# Mutating a minibinder against H/ACA ribonucleoprotein complex subunit 2

The target is H/ACA ribonucleoprotein complex subunit 2 from Pentapetalae.

Target sequence: MGSDGEADKTAQKEREKKLLALAPIAKPLAGKKLCKRTFKLVRRAAEHKCLKRGVKEVVKSIRRGNKGLCVIAGNISPIDVITHLPILCEEADIPYIYVPAKEDLANAGATKRPTCCVLVQTKPTKGELAQEEQEKLKADYEQVVSDVSELAASMF

Starting minibinder: SGGGEESEEERRRRQREKLIRLWYLSSTEARIMILKFENGFEIDVELLRENLETLRRIRREARKIPNIPIDFREYRRLYRMLRRILRAQ

Co-folded model of the target and the binder:
Amino acid sequence: MGSDGEADKTAQKEREKKLLALAPIAKPLAGKKLCKRTFKLVRRAAEHKCLKRGVKEVVKSIRRGNKGLCVIAGNISPIDVITHLPILCEEADIPYIYVPAKEDLANAGATKRPTCCVLVQTKPTKGELAQEEQEKLKADYEQVVSDVSELAASMF
Amino acid sequence: SGGGEESEEERRRRQREKLIRLWYLSSTEARIMILKFENGFEIDVELLRENLETLRRIRREARKIPNIPIDFREYRRLYRMLRRILRAQ
Repeated sequence: MGSDGEADKTAQKEREKKLLALAPIAKPLAGKKLCKRTFKLVRRAAEHKCLKRGVKEVVKSIRRGNKGLCVIAGNISPIDVITHLPILCEEADIPYIYVPAKEDLANAGATKRPTCCVLVQTKPTKGELAQEEQEKLKADYEQVVSDVSELAASMF
Repeated sequence: SGGGEESEEERRRRQREKLIRLWYLSSTEARIMILKFENGFEIDVELLRENLETLRRIRREARKIPNIPIDFREYRRLYRMLRRILRAQ
């Protein structure tokens, strides 16, 4: 006989079970190490204004032909977004990766608002980065994209 | 089979792999929309139309590729069900 907190925890566990039954949707899903590297990249991109946040901004950027790495959080996104965004990415040749529900994409992107997806870029929309900073960001980006590509090849 | 440049064979392999991923993603999206409809959830009609178009493109391209692991029976099932849902909107 639980308190209201116990009933809430049971309902949350049941929702998580339904999400786990949808695990085929979250492909490719980052493991612990790749997730850490991905969040490091997202934070660096945010610091240099090379990050688009949220479904509307990400989709708009992709449809304009901009390149990047799309990172999708599975636990707080509407399911339609989760299922459709990878299709848009594939059609635009944009690498994409899901991160687990326990990792907070918003925290990595330096925002207080819940964020279901981001697009990591290597050049800011306005201005320029110093050459050294640009090279560091690009190196991090290319390493994560390579890891994502290897993971996708193994999962599909 | 080119050397340092992407050969025509490598290009076909990449295209084949992309089509397989698109099939998985689009068929999964279709199954989710069917599940939503069966459970009384609202359907995004524009998304449904886009999914139908993507499935048609995948089928057209898949027919050109021998031995591609795409289940054409499942394609027909999903397409028919999605069309039925669309007509109910």

Every structure and binding outcome here comes from prediction, with nothing measured.

1. E29M is a poorer predicted binder than the starting design, which remains the template, the best design so far and the basis for the next mutant. On binder helix 1, E29 lies against target T83, H84 and I87 and hydrogen bonds to H84. Methionine keeps only the T83 contact. Binder L22 and K36 pick up packing with target I87 and D80, respectively, but this apparently cannot make up for losing a well-seated polar group.

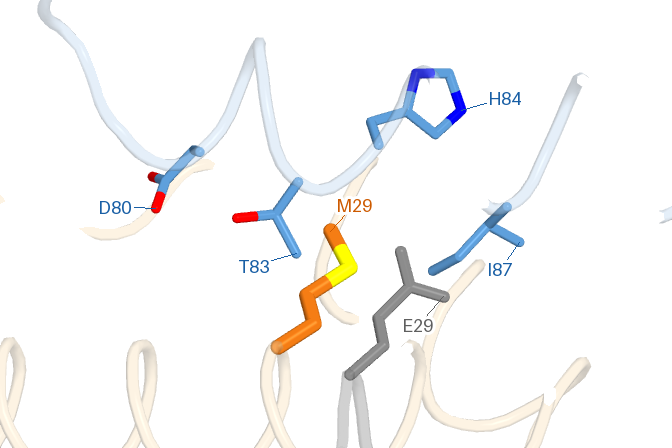
E29M beside target D80, T83, H84 and I87, with the old side chain in gray, the new one in orange and target residues in blue. The close-ups each come from a single predicted structure, whose polar contacts are dashed; the text counts only contacts that most of the models share.

2. E29H gives a better predicted binder and becomes the template. Histidine retains the packing against target T83, H84 and I87, reaches D80 as well, and hydrogen bonds to T83 in place of H84. Binder K36 also settles against target D80. The likely advantage is that the ring combines a broad packing surface with hydrogen bonding, and removing a negative charge near D80 may help too.

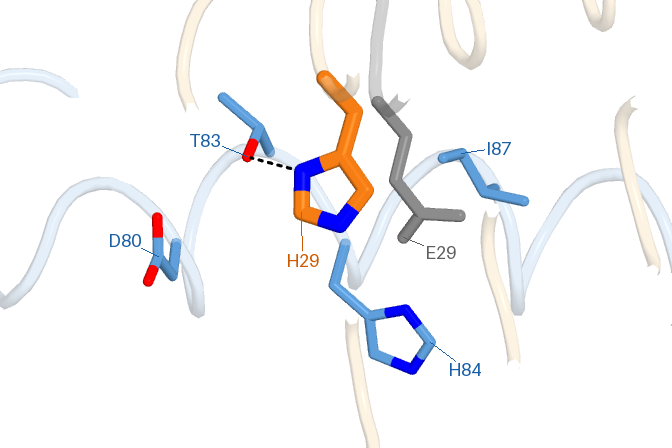
E29H with target D80, T83, H84 and I87.

3. L22V makes a far poorer predicted binder, so leucine stays. Either side chain at this helix 1 position touches target E90, but in the mutant, binder H29 loses contact with target I87. Valine is shorter and its branched beta carbon is less suited to a helix, so it may alter how the helix sits. The contact changes alone seem too small to explain a drop this large.

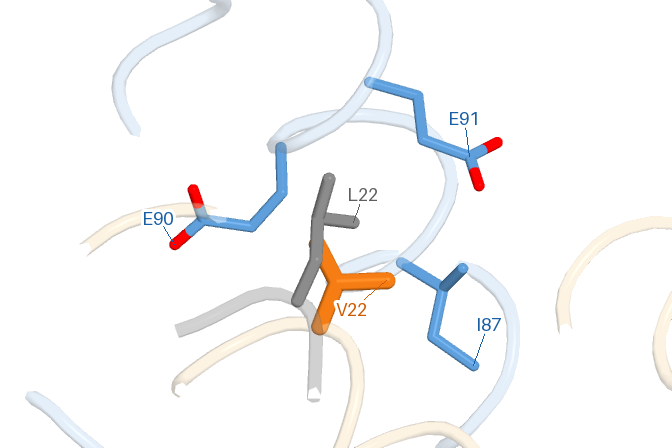
Binder mutation L22V with target I87, E90 and E91.

4. With L25A, the design is a better predicted binder, and the template now carries E29H+L25A. Alanine on helix 1 meets the same target residues as leucine did, P86 and I87. Other contacts shift: binder I32 gains target D80 while H29 gives it up, and binder L35 parts from target L19 and L22. One plausible reading is that space is tight here, and a methyl group covers the hydrophobic patch while letting the helix sit more comfortably.

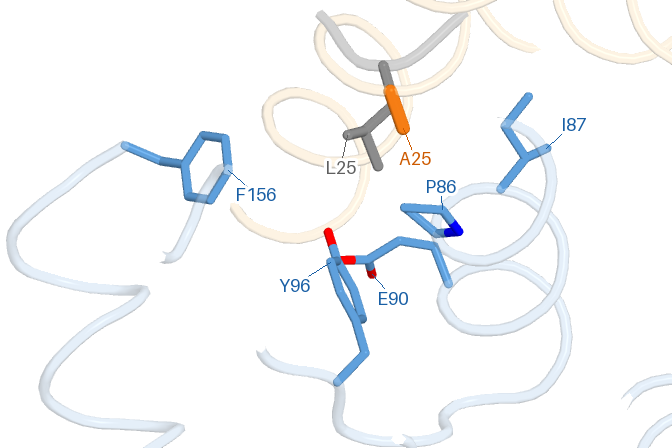
L25A with target P86, I87, E90, Y96 and F156.

5. S26A leaves predicted binding about the same and is not kept. S26, on binder helix 1, only grazes target I87, whereas alanine rests against it. A methyl group is a reasonable partner for isoleucine, but this small addition appears to be worth little.

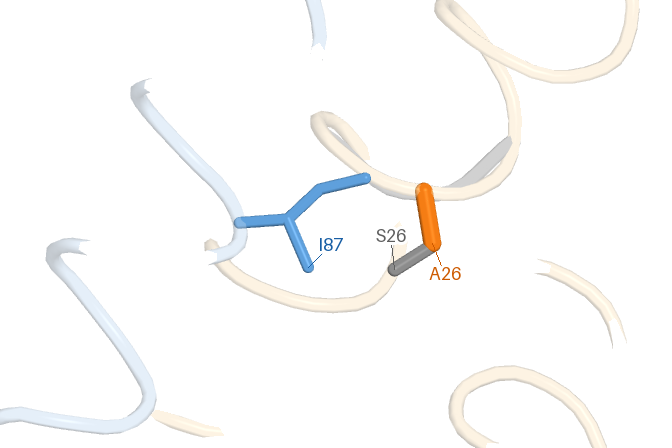
S26A with target I87.

6. M33F is neither a better nor a poorer predicted binder, and the template keeps methionine. Although position 33 is on binder helix 1, neither side chain makes a lasting contact with the target. An aromatic ring probably has little to offer without a target surface to cover.

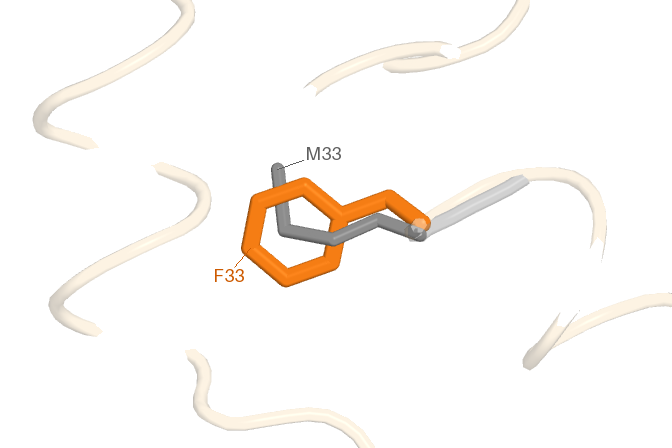
M33F, with the old binder laid onto the new pose and no target residue near enough to draw.

7. Q15A comes out level with the template as a predicted binder and is set aside. Both glutamine and alanine at this early position in helix 1 lack a consistent target partner. Alanine generally favors helices, but any such benefit does not show here.

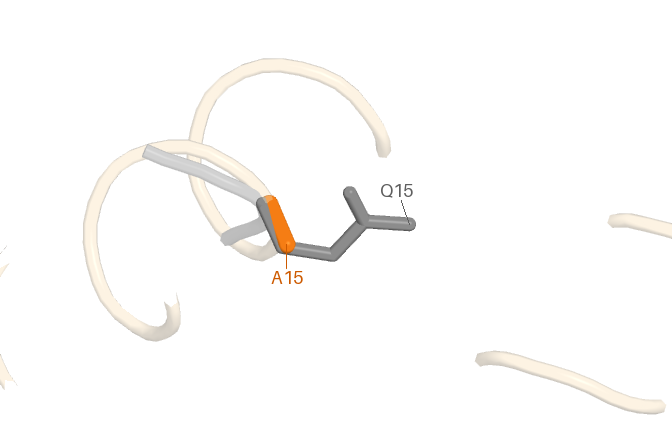
Q15A, with no target residue close enough to be shown.

8. K36M yields a comparable predicted binder, so lysine is retained. On binder helix 1, K36 both lies against target D80 and forms a salt bridge with it. Methionine, similar in shape but uncharged, preserves the packing and loses the bridge. This suggests that the charge pair adds little, as is often true of salt bridges that compete with water.

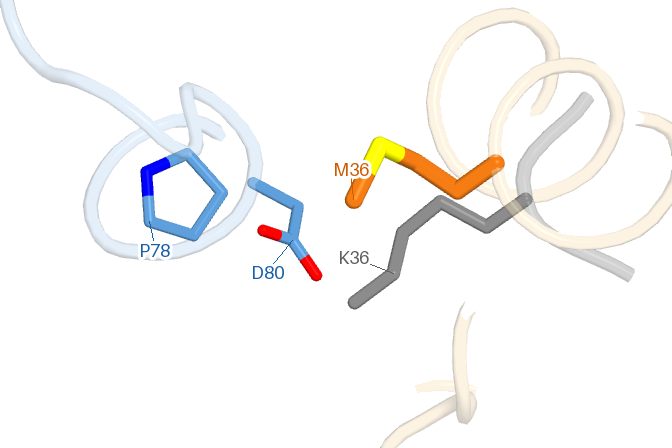
K36M with target P78 and D80.

9. S26E is a much poorer predicted binder and is discarded. Glutamate presses against target I87, which serine only brushed, and neighboring binder A25 loses its own I87 contact. Since alanine was tolerated at position 26, the serine hydroxyl is unlikely to be what is missed. More probably, a longer, charged side chain fits badly beside this hydrophobic residue.

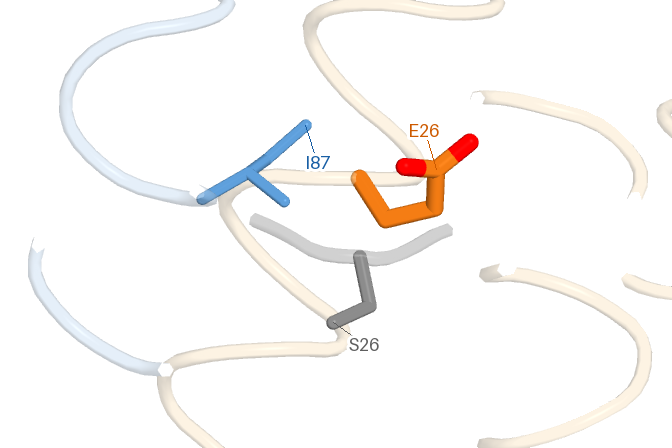
S26E with target I87.

10. Predicted binding holds steady with K18Y, and the template is unchanged. Binder K18, on helix 1, hydrogen bonds to the backbone of target E90 and forms a salt bridge with target D93. Tyrosine exchanges these for packing against E90, while binder L35 regains target L19. Either the new packing offsets the lost polar contacts, or those contacts contributed little to begin with.

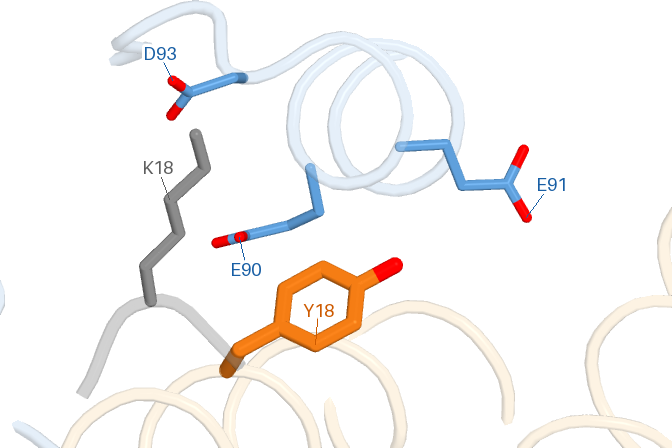
Binder mutation K18Y with target E90, E91 and D93.

11. R21E produces a far poorer predicted binder, and arginine stays. From helix 1, R21 lies along target E90 and F156 and forms a salt bridge with E90. The mutant cannot be placed reliably on the target, so its contacts cannot be described. A likely cause is the charge reversal, which would turn attraction to E90 into repulsion while also shortening the side chain that reached F156.

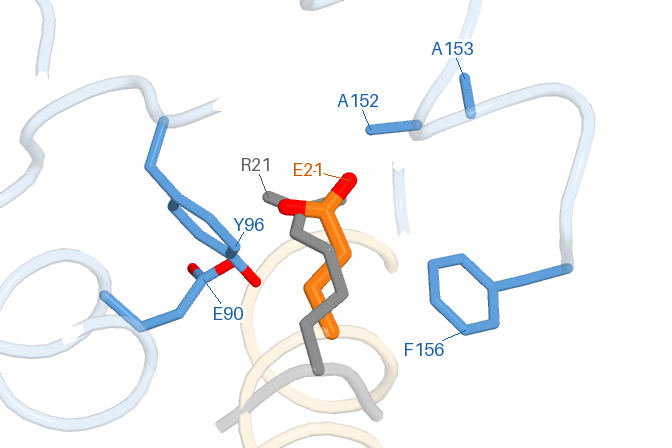
R21E with target E90, Y96, A152, A153 and F156.

12. T28I is about as good a predicted binder as the template and is not adopted. Threonine and isoleucine at this helix 1 position both touch target I25, so the added hydrophobic bulk finds no new partner. Binder A25 loses its contact with target I87, as it did in S26E. Because there is no net cost here, that loss alone probably does not explain the S26E result.

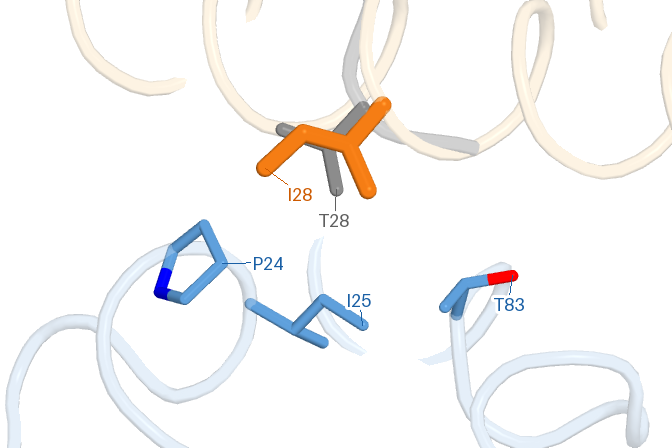
T28I with target P24, I25 and T83.

13. Y24F makes no real difference to predicted binding, and tyrosine remains. On binder helix 1, Y24 hydrogen bonds to the backbone of target P24 and rests against P24, K27 and F156. Phenylalanine has no hydroxyl for that bond, but its ring stays on K27 and F156 and touches I25 in place of P24. The hydrogen bond therefore looks dispensable while the ring is present.

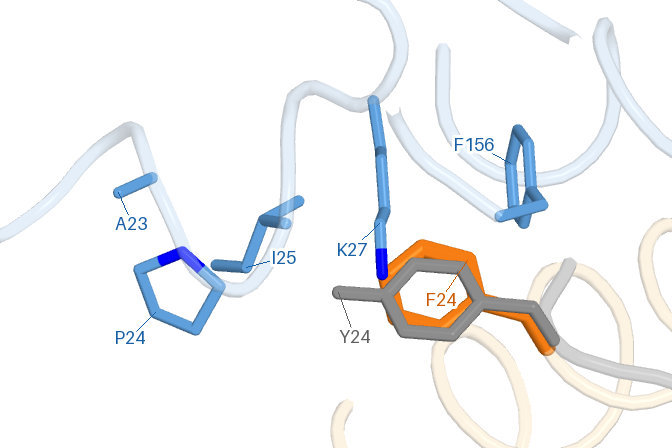
Y24F with target A23, P24, I25, K27 and F156.

14. F41M is a better predicted binder and is carried forward, making the template E29H+L25A+F41M. Position 41 lies in a binder loop, where neither phenylalanine nor methionine holds a contact with the target. The contacts do not explain this gain. An effect on the binder's own packing or loop shape is possible, but that is conjecture.

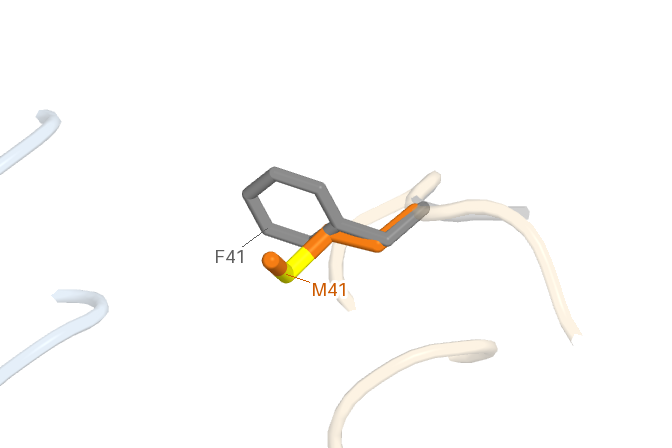
F41M, with the old binder superimposed on the new pose and no target residue within drawing range.

15. Y24M turns the template into a much poorer predicted binder and is dropped. Tyrosine's hydrogen bond to the target P24 backbone and its packing against K27 and F156 all disappear, leaving methionine only skimming target M155. Binder E17 and I20 come into contact with F156 without rescuing the design. Taken with the neutral Y24F result, this points to the aromatic ring as the important feature, offering a flat, rigid surface that a flexible side chain does not replace.

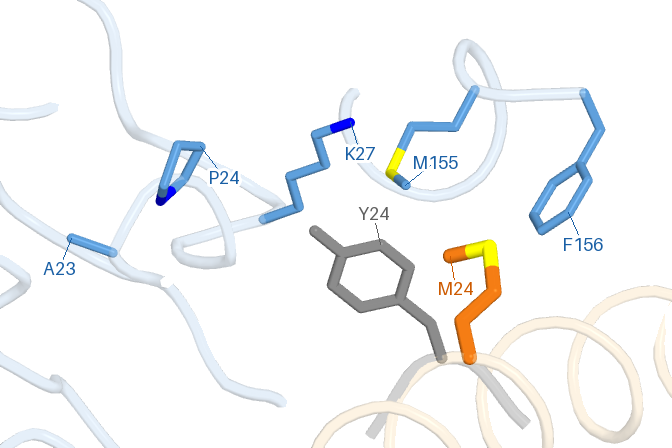
Y24M with target A23, P24, K27, M155 and F156.

16. With R21H, the design is a poorer predicted binder, so the template stands. Histidine still lies against target E90 and F156, but a hydrogen bond to E90 replaces arginine's salt bridge. Binder L22 gains contact with target E91, and binder K18 loses its hydrogen bond to the E90 backbone, a bond that K18Y gave up without net cost. Both mutants at position 21 fit a preference for a long, positive side chain, with mostly neutral histidine costing less than negative glutamate.

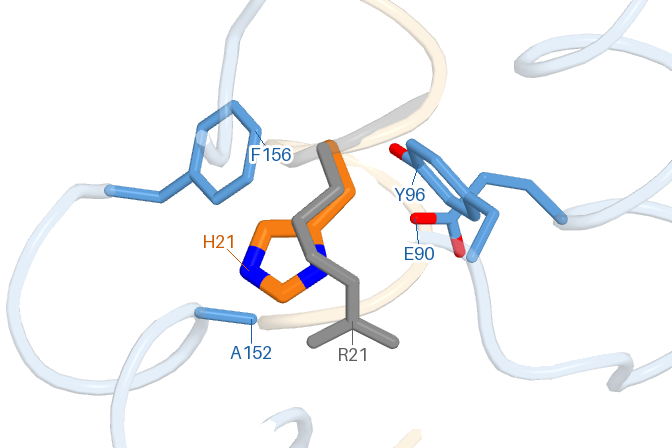
R21H with target E90, Y96, A152 and F156.

17. E50D is an essentially equivalent predicted binder and is not taken forward. On binder helix 2, E50 forms a salt bridge with target R63. Aspartate has the same charge but is a methylene shorter and scarcely reaches the arginine. As with K36M, the salt bridge appears to contribute little.

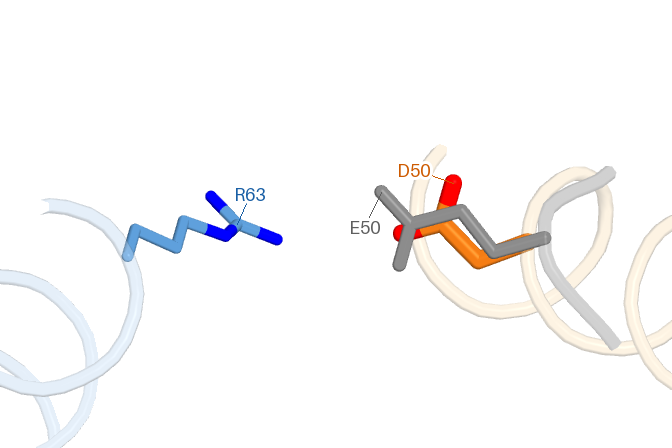
E50D with target R63.

The best design overall is E29H+L25A+F41M, a far better predicted binder than the starting design, with a confidently modelled interface.

Final sequence: SGGGEESEEERRRRQREKLIRLWYASSTHARIMILKFENGMEIDVELLRENLETLRRIRREARKIPNIPIDFREYRRLYRMLRRILRAQ

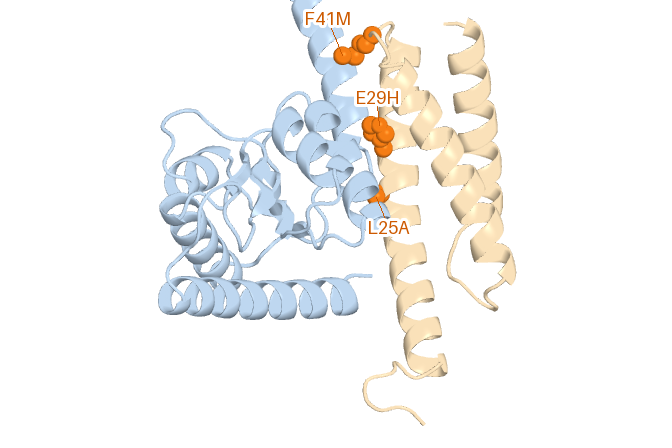
The whole final complex, with the target in pale blue, the binder in pale orange and the side chains that differ from the start as orange spheres.

For this target, the predictions favor an interface carried mainly by binder helix 1, especially positions 21, 22, 24, 25 and 29. Position 21 does best with arginine, which pairs with target E90 and lies against F156. Position 22 prefers leucine to valine beside target I87 and E90. Position 24 calls for an aromatic ring, tyrosine or phenylalanine, against target K27 and F156. At position 25, small alanine suits target P86 and I87 better than leucine. At position 29, histidine is favored, hydrogen bonding to target T83 while packing against T83, H84 and I87. Away from the interface, methionine is preferred to phenylalanine at loop position 41, for reasons the contacts do not reveal.

The predictions are more forgiving at binder positions 18, 36 and 50, where each salt bridge can be given up individually with little change, and they do not reward extra hydrophobic bulk at 28 or 33. They argue against removing or reversing the positive charge at 21, replacing the ring at 24 with a flexible chain, and placing valine at 22 or methionine at 29. Binder position 26 is best kept small and uncharged, with serine or alanine and not glutamate next to target I87.